Client: Which surface of the target, the molybdopterin synthase sulfur carrier subunit from a Planctomycetota bacterium, does this antibody Fv cover?

Consultant: It spans helical and strand surfaces and the glycine-ended tail. All structures and outcomes here are computed, with binding judged from modelled interfaces rather than measured.

Client: Here is the target: MKVKIRYCGQLKQAAGCPVEEVEPDSGLSAQELIASVAASHGEPLSGYLLDASGGLRATVLAFVNEEQVDWETAKPLGDGDELVFMSAIAGG

And the starting Fv: VH: EVQLVQSGAEVKKPGSSVKVSCKASGYTSGYYEIHWVRQAPGQSLEWIGYILMNLGITDYNQKFKNRATLTVDNPTNTAYMELSSLRSEDTAFYYCVNNLDDHSYWGQGTLVTVSS VL: DIQLTQSPSTLSASVGDRVTITCRASESVSIYGVDLLTWFQQKPGKAPKLLMYAASNLASGVPSRFSGSGSGTEFTLTISSLQPDDFATYYCQQAVDDPWSFGQGTKVEVK

Predicted starting complex, target first:
Amino acid sequence: MKVKIRYCGQLKQAAGCPVEEVEPDSGLSAQELIASVAASHGEPLSGYLLDASGGLRATVLAFVNEEQVDWETAKPLGDGDELVFMSAIAGG
Amino acid sequence: EVQLVQSGAEVKKPGSSVKVSCKASGYTSGYYEIHWVRQAPGQSLEWIGYILMNLGITDYNQKFKNRATLTVDNPTNTAYMELSSLRSEDTAFYYCVNNLDDHSYWGQGTLVTVSS
Amino acid sequence: DIQLTQSPSTLSASVGDRVTITCRASESVSIYGVDLLTWFQQKPGKAPKLLMYAASNLASGVPSRFSGSGSGTEFTLTISSLQPDDFATYYCQQAVDDPWSFGQGTKVEVK
Repeated sequence: MKVKIRYCGQLKQAAGCPVEEVEPDSGLSAQELIASVAASHGEPLSGYLLDASGGLRATVLAFVNEEQVDWETAKPLGDGDELVFMSAIAGG
Repeated sequence: EVQLVQSGAEVKKPGSSVKVSCKASGYTSGYYEIHWVRQAPGQSLEWIGYILMNLGITDYNQKFKNRATLTVDNPTNTAYMELSSLRSEDTAFYYCVNNLDDHSYWGQGTLVTVSS
Repeated sequence: DIQLTQSPSTLSASVGDRVTITCRASESVSIYGVDLLTWFQQKPGKAPKLLMYAASNLASGVPSRFSGSGSGTEFTLTISSLQPDDFATYYCQQAVDDPWSFGQGTKVEVK
């Protein structure tokens, strides 16, 4: 399964790229996917994207296929999905 | 509690430089950005740029890219904004700003006056 | 660059009035259906204070008499019943595109 992840604004700088593709196993939750991606990037991205509990920082918005999602209840991603992160206040 | 405390007012001559400090405290992580915004007296706000604190990575408003330098001293959690080749139009209050969750934290402002 | 134009530039009002301030963007400030338009309040001699983000979300501690609406390029800030504490200058701001830009401000003053 292929998923595209896009980072906006300062998150793009923290990730070191505007977009990346990942190939997660099917059935992986969106939260598990992002935890894995943040772990592979390391401290810069994980620090700007996630809070201490591993959830998204409160000002970080998540979108799947151009629709905003509630991150805590987001469905597992499917093949070809695009996940977008941006900041609600600082913008994108 | 999050707090941003800026250095005091400065009076500068045209052609010189100014460096404004912004000391951050109350943050539980070193992974946040500091924006710099200025406001000429009686005017609107103008964005200068930001710096990612622990990384020192910057992005600038193109208008200031050749004159502004944003830096950080991580051991002291202090961000700096330096503006060179000052002219009278640079007279303004300079603010450091952090947006965290549903809050916007602003320093108290630093008045920089450029006059001969 | 995205330019923001507010109207009116100055507004005279009395306590209890319903006040509406508009902000027009030269380009859409919407990304994926979210309008990245922020409102600030500023009193003389003080730094701006966040009122609203994402067009319609109240910031922490902001009274419910403040509300925001609009989408795309046209936005409004409404004060349903003006209070003495609300005499101030209001700015809209976008951060969709670099550079950040702010409206020129709307001063709400006592009639």

Consultant: HC and LC mark its heavy and light chains, numbered sequentially rather than by an antibody scheme. Unmarked residues are the target's. Each step is compared with the parent, the best design so far.

Client: Take HC glutamate 33 to threonine, HC aspartate 101 to leucine and LC valine 96 to leucine.

Consultant: Together they are computed to be neutral, so the parent stays. HC Thr33 keeps the hydrogen bond to Gln10, and HC Leu101 trades Ala58 for Ala88. Two light-chain hydrogen bonds to the tail disappear.

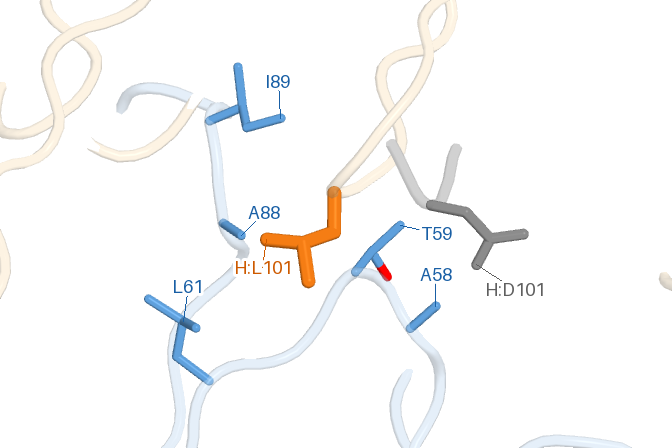
HC aspartate 101 to leucine near Ala58 and Ala88, with the old side chain gray, the new orange and target residues blue. Only one of the repeated predictions is pictured each time, with dashes for its possible hydrogen bonds; the text goes by what most predictions agree on, which may be fewer bonds.

Client: HC leucine 52 to histidine?

Consultant: Predicted binding is about level. Histidine only grazes Tyr48, where leucine packed, but HC Glu33 picks up that residue, perhaps compensating.

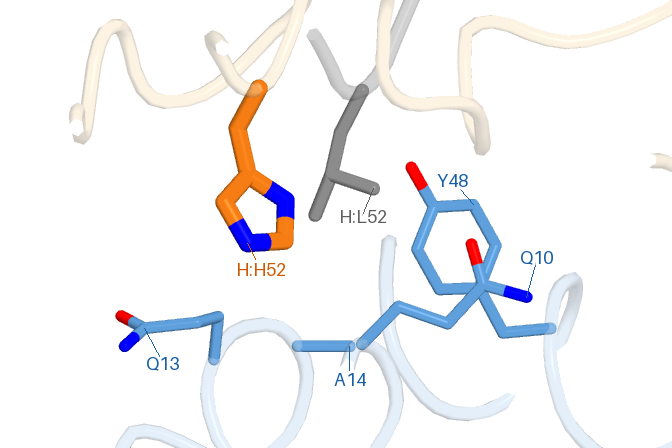
HC leucine 52 to histidine, with Gln10 and Tyr48.

Client: HC tyrosine 32 to serine?

Consultant: This too is computed to be neutral. The hydrogen bond to Tyr48 involves the backbone and survives, so the ring seems dispensable.

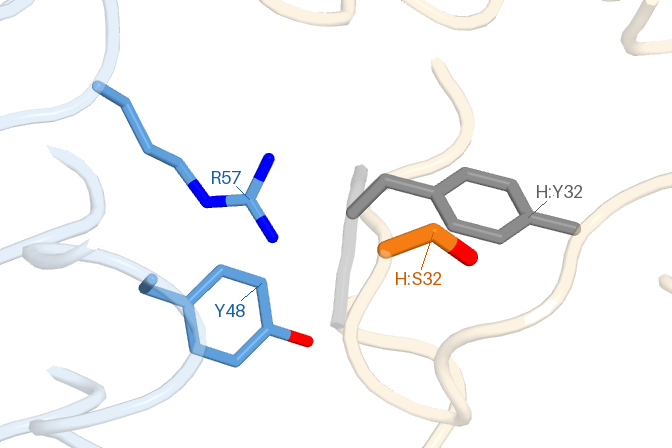
HC tyrosine 32 to serine, with Tyr48 and Arg57.

Client: LC threonine 38 to valine?

Consultant: No real difference is predicted. Threonine only brushed Ile89, and valine makes no lasting contact.

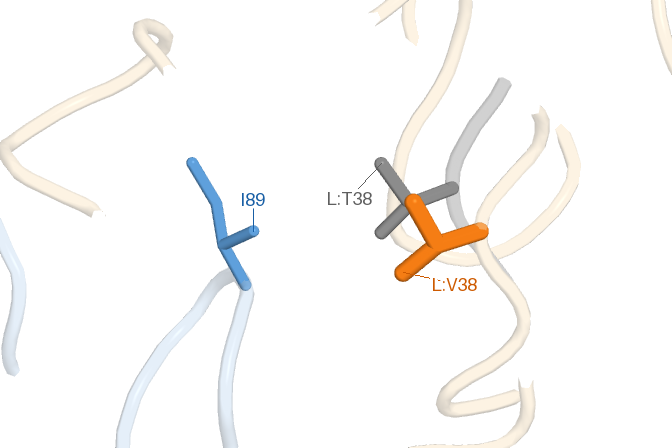
LC threonine 38 to valine, with Ile89.

Client: HC tyrosine 32 to lysine?

Consultant: Binding is predicted to hold steady. The bond to Tyr48 fades and HC Tyr31 leaves Glu43, so neither contact appears essential.

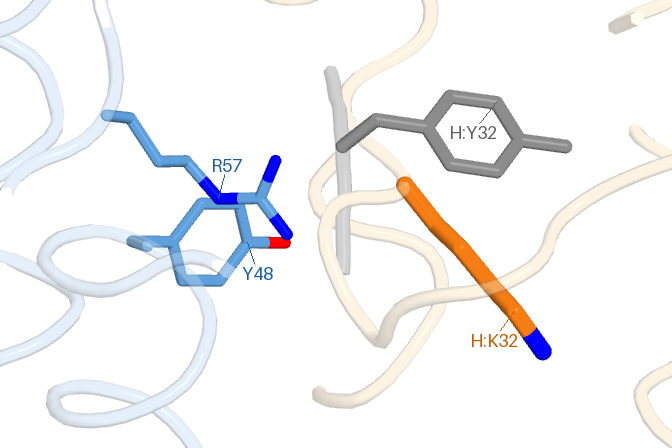
HC tyrosine 32 to lysine, with Tyr48 and Arg57.

Client: That same change, plus HC leucine 52 to threonine?

Consultant: The pair is computed to be neutral, leaving the starting design as parent. Both positions lose Tyr48, while LC Tyr53 gains packing against Thr59.

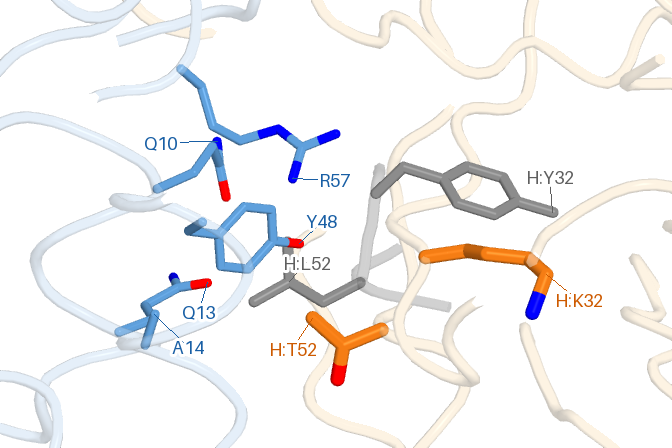
HC tyrosine 32 to lysine and leucine 52 to threonine, with Gln10, Tyr48 and Arg57.

Client: LC tyrosine 32 to phenylalanine?

Consultant: Predicted binding hardly moves. The ring still lies against Phe63, Glu66, Val84 and Met86, suggesting the hydroxyl adds little.

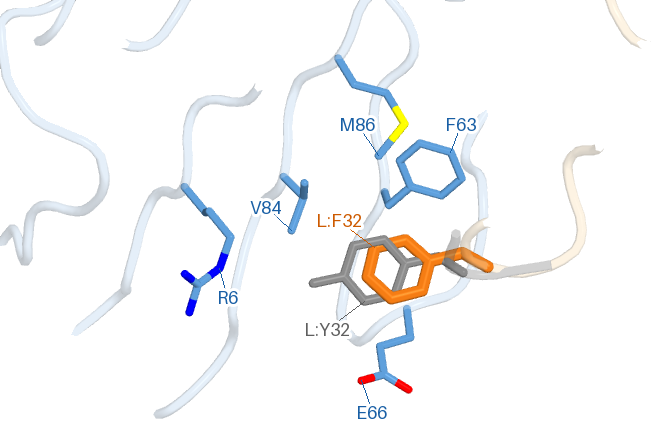
LC tyrosine 32 to phenylalanine, with Phe63, Glu66, Val84 and Met86.

Client: HC tyrosine 32 to leucine with HC glutamate 33 to phenylalanine?

Consultant: These are predicted to improve binding greatly, giving a new parent. HC Phe33 gives up glutamate's hydrogen bond to Gln10 but packs against Gln10, Gln13 and Tyr48, adding a backbone hydrogen bond to Tyr48. HC Leu32 hardly reaches the target. A broad ring plausibly suits this helical patch, though neither change is isolated.

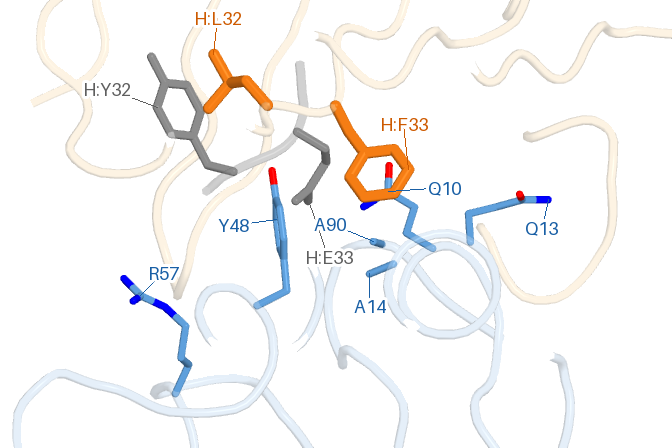
HC tyrosine 32 to leucine and glutamate 33 to phenylalanine, with Gln10, Gln13 and Tyr48.

Client: LC alanine 95 to serine and LC aspartate 98 to tryptophan?

Consultant: The combination is computed to be favorable and is carried forward. LC Ser95 retains the backbone bond to Gly92. LC Trp98 skims Ala90 and Gly92, where aspartate had no stable contact, and LC Trp100 gains packing against Ala90. Better coverage of the tail may explain it.

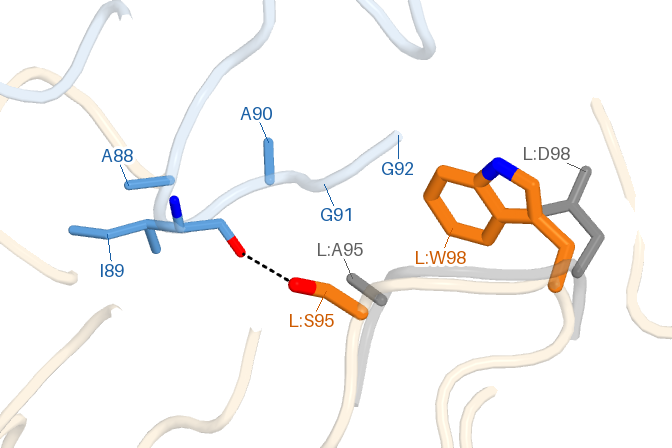
LC alanine 95 to serine and aspartate 98 to tryptophan, with Ala90, Gly91 and Gly92.

Client: HC phenylalanine 33 to proline, with LC valine 96 to leucine?

Consultant: They are predicted to impair binding severely and are dropped. Proline loses Gln13 and the backbone bond to Tyr48, having neither an aromatic ring nor an amide hydrogen. It is the likelier cause, since LC position 96 only grazes Gly92 either way.

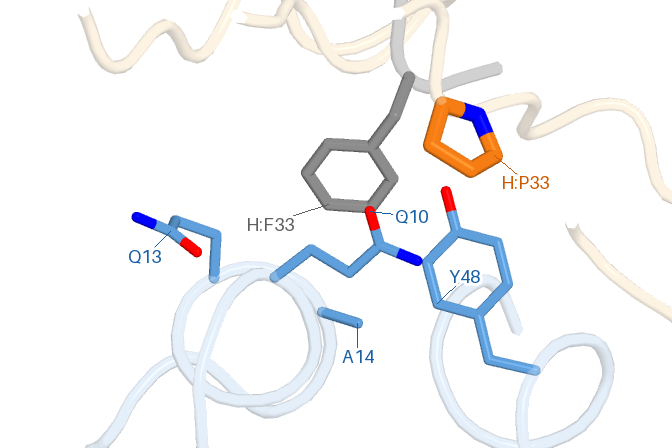
HC phenylalanine 33 to proline, with Gln10, Gln13 and Tyr48.

Client: HC asparagine 99 to valine?

Consultant: This single change is predicted to improve binding and joins the parent. Both residues pack against Ile89, but valine is presumably the better nonpolar partner. LC Trp100 also regains its hydrogen bond to the Ala90 backbone.

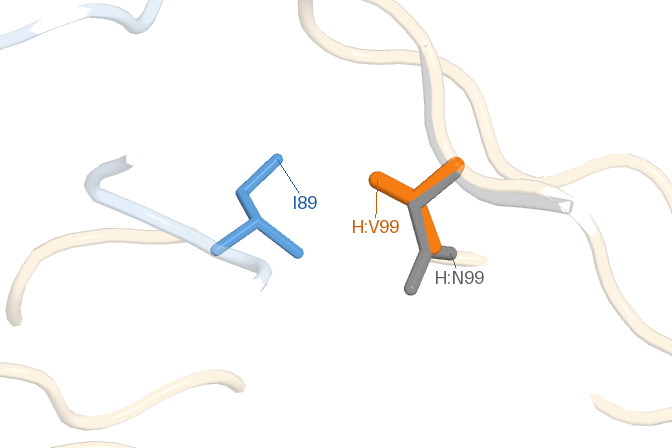
HC asparagine 99 to valine, with Ile89.

Client: HC tyrosine 50 to asparagine, HC asparagine 54 to glycine and LC tyrosine 53 to phenylalanine?

Consultant: The set is computed to be favorable, and all three are kept. HC Asn50 replaces packing against Gln13 with a hydrogen bond, a natural pairing of amides. HC position 54 still has no lasting contact, and LC Phe53 keeps Thr59 and Ile89. LC Trp98 extends to Gln13 and Gly91, while HC Phe33 loses its backbone bond. The credit cannot be divided.

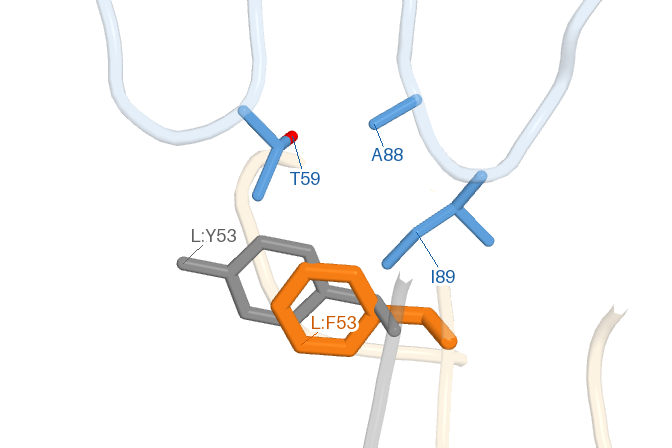
LC tyrosine 53 to phenylalanine, with Thr59 and Ile89.

Client: HC leucine 100 to valine, HC aspartate 101 to leucine and LC tyrosine 32 to lysine?

Consultant: Those are computed to be strongly unfavorable. The shorter HC Val100 loses Tyr48, HC Leu101 cannot make the salt bridge that aspartate now forms with Arg57, and LC Lys32 loses Val84. Any of these could contribute.

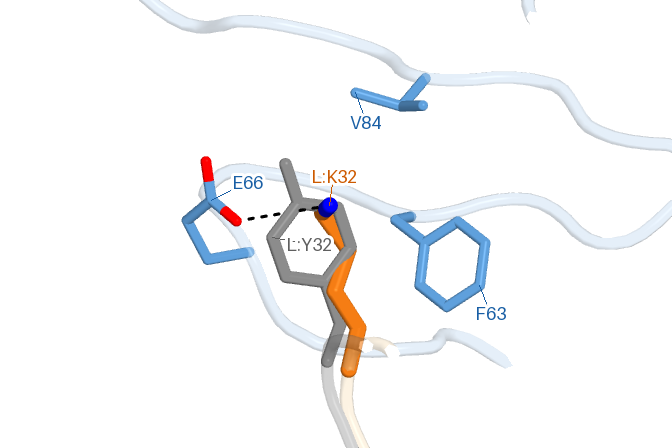
LC tyrosine 32 to lysine, with Phe63, Glu66 and Val84.

Client: HC tyrosine 31 to glutamine, HC asparagine 50 to isoleucine and HC aspartate 101 to isoleucine?

Consultant: Again the trio is predicted to impair binding sharply. The isoleucines forfeit the Gln13 hydrogen bond and the Arg57 salt bridge. HC Gln31 bonds to Glu43 but loses the backbone bond to Tyr48. Stripping polar groups of their partners is probably costly.

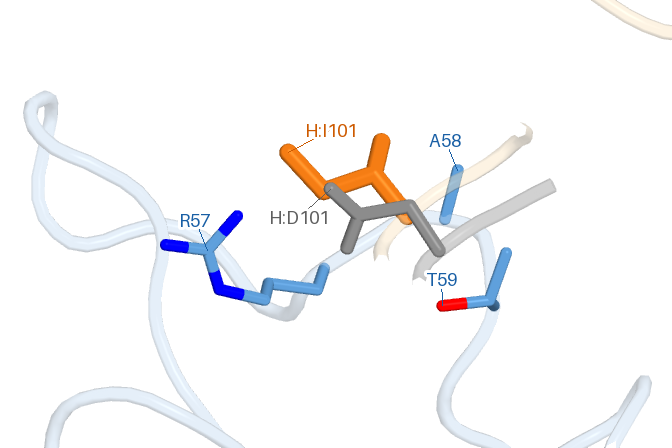
HC aspartate 101 to isoleucine, with Arg57, Ala58 and Thr59.

Client: HC aspartate 102 to asparagine, LC isoleucine 31 to leucine and LC tyrosine 32 to phenylalanine?

Consultant: Predicted binding is much the same, and the parent stands. HC position 102 remains peripheral, LC Leu31 still meets Met86, and LC Phe32 keeps Phe63 and Glu66, though not Val84.

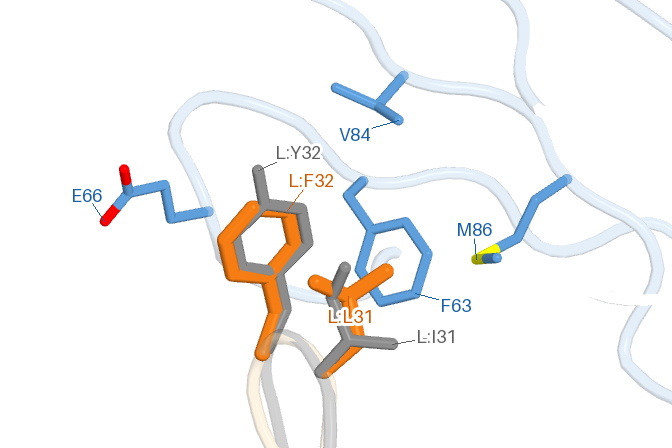
LC isoleucine 31 to leucine and tyrosine 32 to phenylalanine, with Phe63, Val84 and Met86.

Client: LC tyrosine 32 to phenylalanine with LC tryptophan 98 to arginine?

Consultant: This pair is computed to be unfavorable. LC Trp98 packed against Gly9, Gln10, Gln13, Gly91 and Gly92 and hydrogen-bonded to the Ala90 backbone. Arginine loses all that and brings positive charge near Lys12. It is the probable cause, since LC Phe32 keeps its contacts and was tolerated earlier.

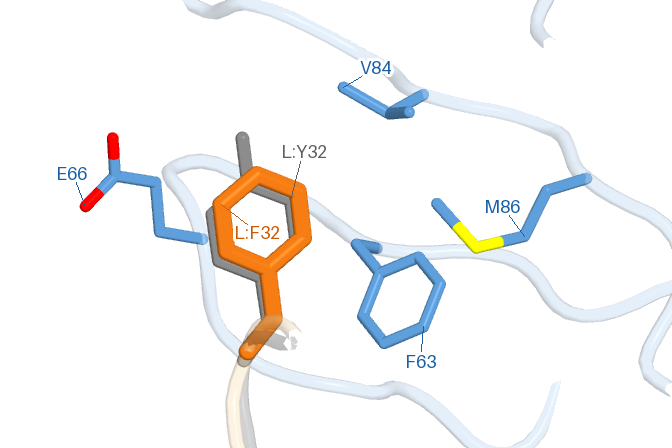
LC tyrosine 32 to phenylalanine, with Phe63, Glu66 and Val84.

Client: LC leucine 36 to arginine?

Consultant: On its own, it is predicted to impair binding greatly. Leucine packed against Ala88, whereas arginine hydrogen-bonds to Asn65 and the Gly80 backbone, outside the parent's site. Neighboring contacts with Leu61 and Val84 vanish, suggesting that the long, charged side chain displaces the binder.

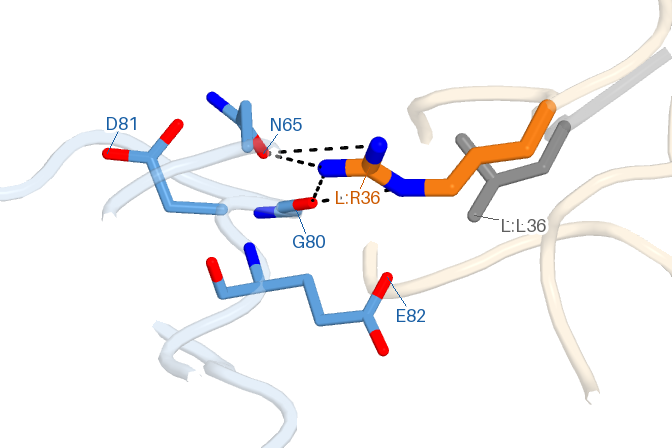
LC leucine 36 to arginine, with Asn65 and Gly80, the old binder laid onto the new pose.

Client: HC aspartate 101 to threonine, LC tyrosine 32 to proline and LC phenylalanine 53 to glutamine?

Consultant: They are computed to be highly unfavorable. The parent's salt bridge and two packing rings are removed at once, but the modelled arrangement is too uncertain to read new contacts from.

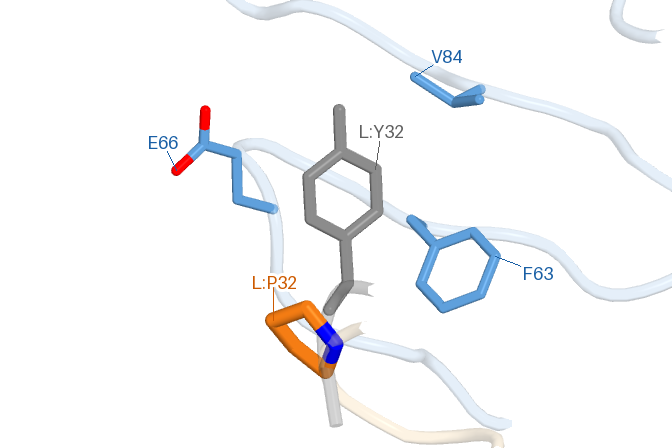
LC tyrosine 32 to proline, with Phe63, Glu66 and Val84, the variant laid onto the earlier design's pose.

Client: Which design is best overall?

Consultant: The one carrying HC Leu32, Phe33, Asn50, Gly54 and Val99 with LC Phe53, Ser95 and Trp98. It is predicted to improve binding greatly over the start, with a confidently modelled interface: VH: EVQLVQSGAEVKKPGSSVKVSCKASGYTSGYLFIHWVRQAPGQSLEWIGNILMGLGITDYNQKFKNRATLTVDNPTNTAYMELSSLRSEDTAFYYCVNVLDDHSYWGQGTLVTVSS VL: DIQLTQSPSTLSASVGDRVTITCRASESVSIYGVDLLTWFQQKPGKAPKLLMFAASNLASGVPSRFSGSGSGTEFTLTISSLQPDDFATYYCQQSVDWPWSFGQGTKVEVK

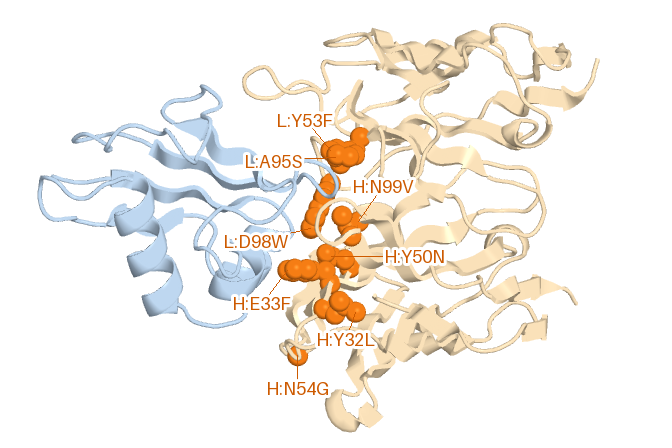
The final complex, target pale blue and binder pale orange, with side chains that differ from the start as orange spheres.

Client: So what does this target want?

Consultant: At the helices, the predictions favor an aromatic HC 33 against Gln10, Gln13 and Tyr48, an amide at HC 50 for Gln13, and leucine at HC 100 for Tyr48. Along the tail, they favor valine at HC 99 and phenylalanine at LC 53 against Ile89, leucine at LC 36 against Ala88, and tryptophans at LC 98 and 100 around Ala90. They also favor an aromatic LC 32 over Phe63 and Val84, and aspartate at HC 101 facing Arg57.

They disfavor arginine at LC 36 or 98, proline at HC 33 and, once the salt bridge has formed, removing the charge at HC 101. Most of these preferences come from combined changes; only those at HC 99 and LC 36 are isolated.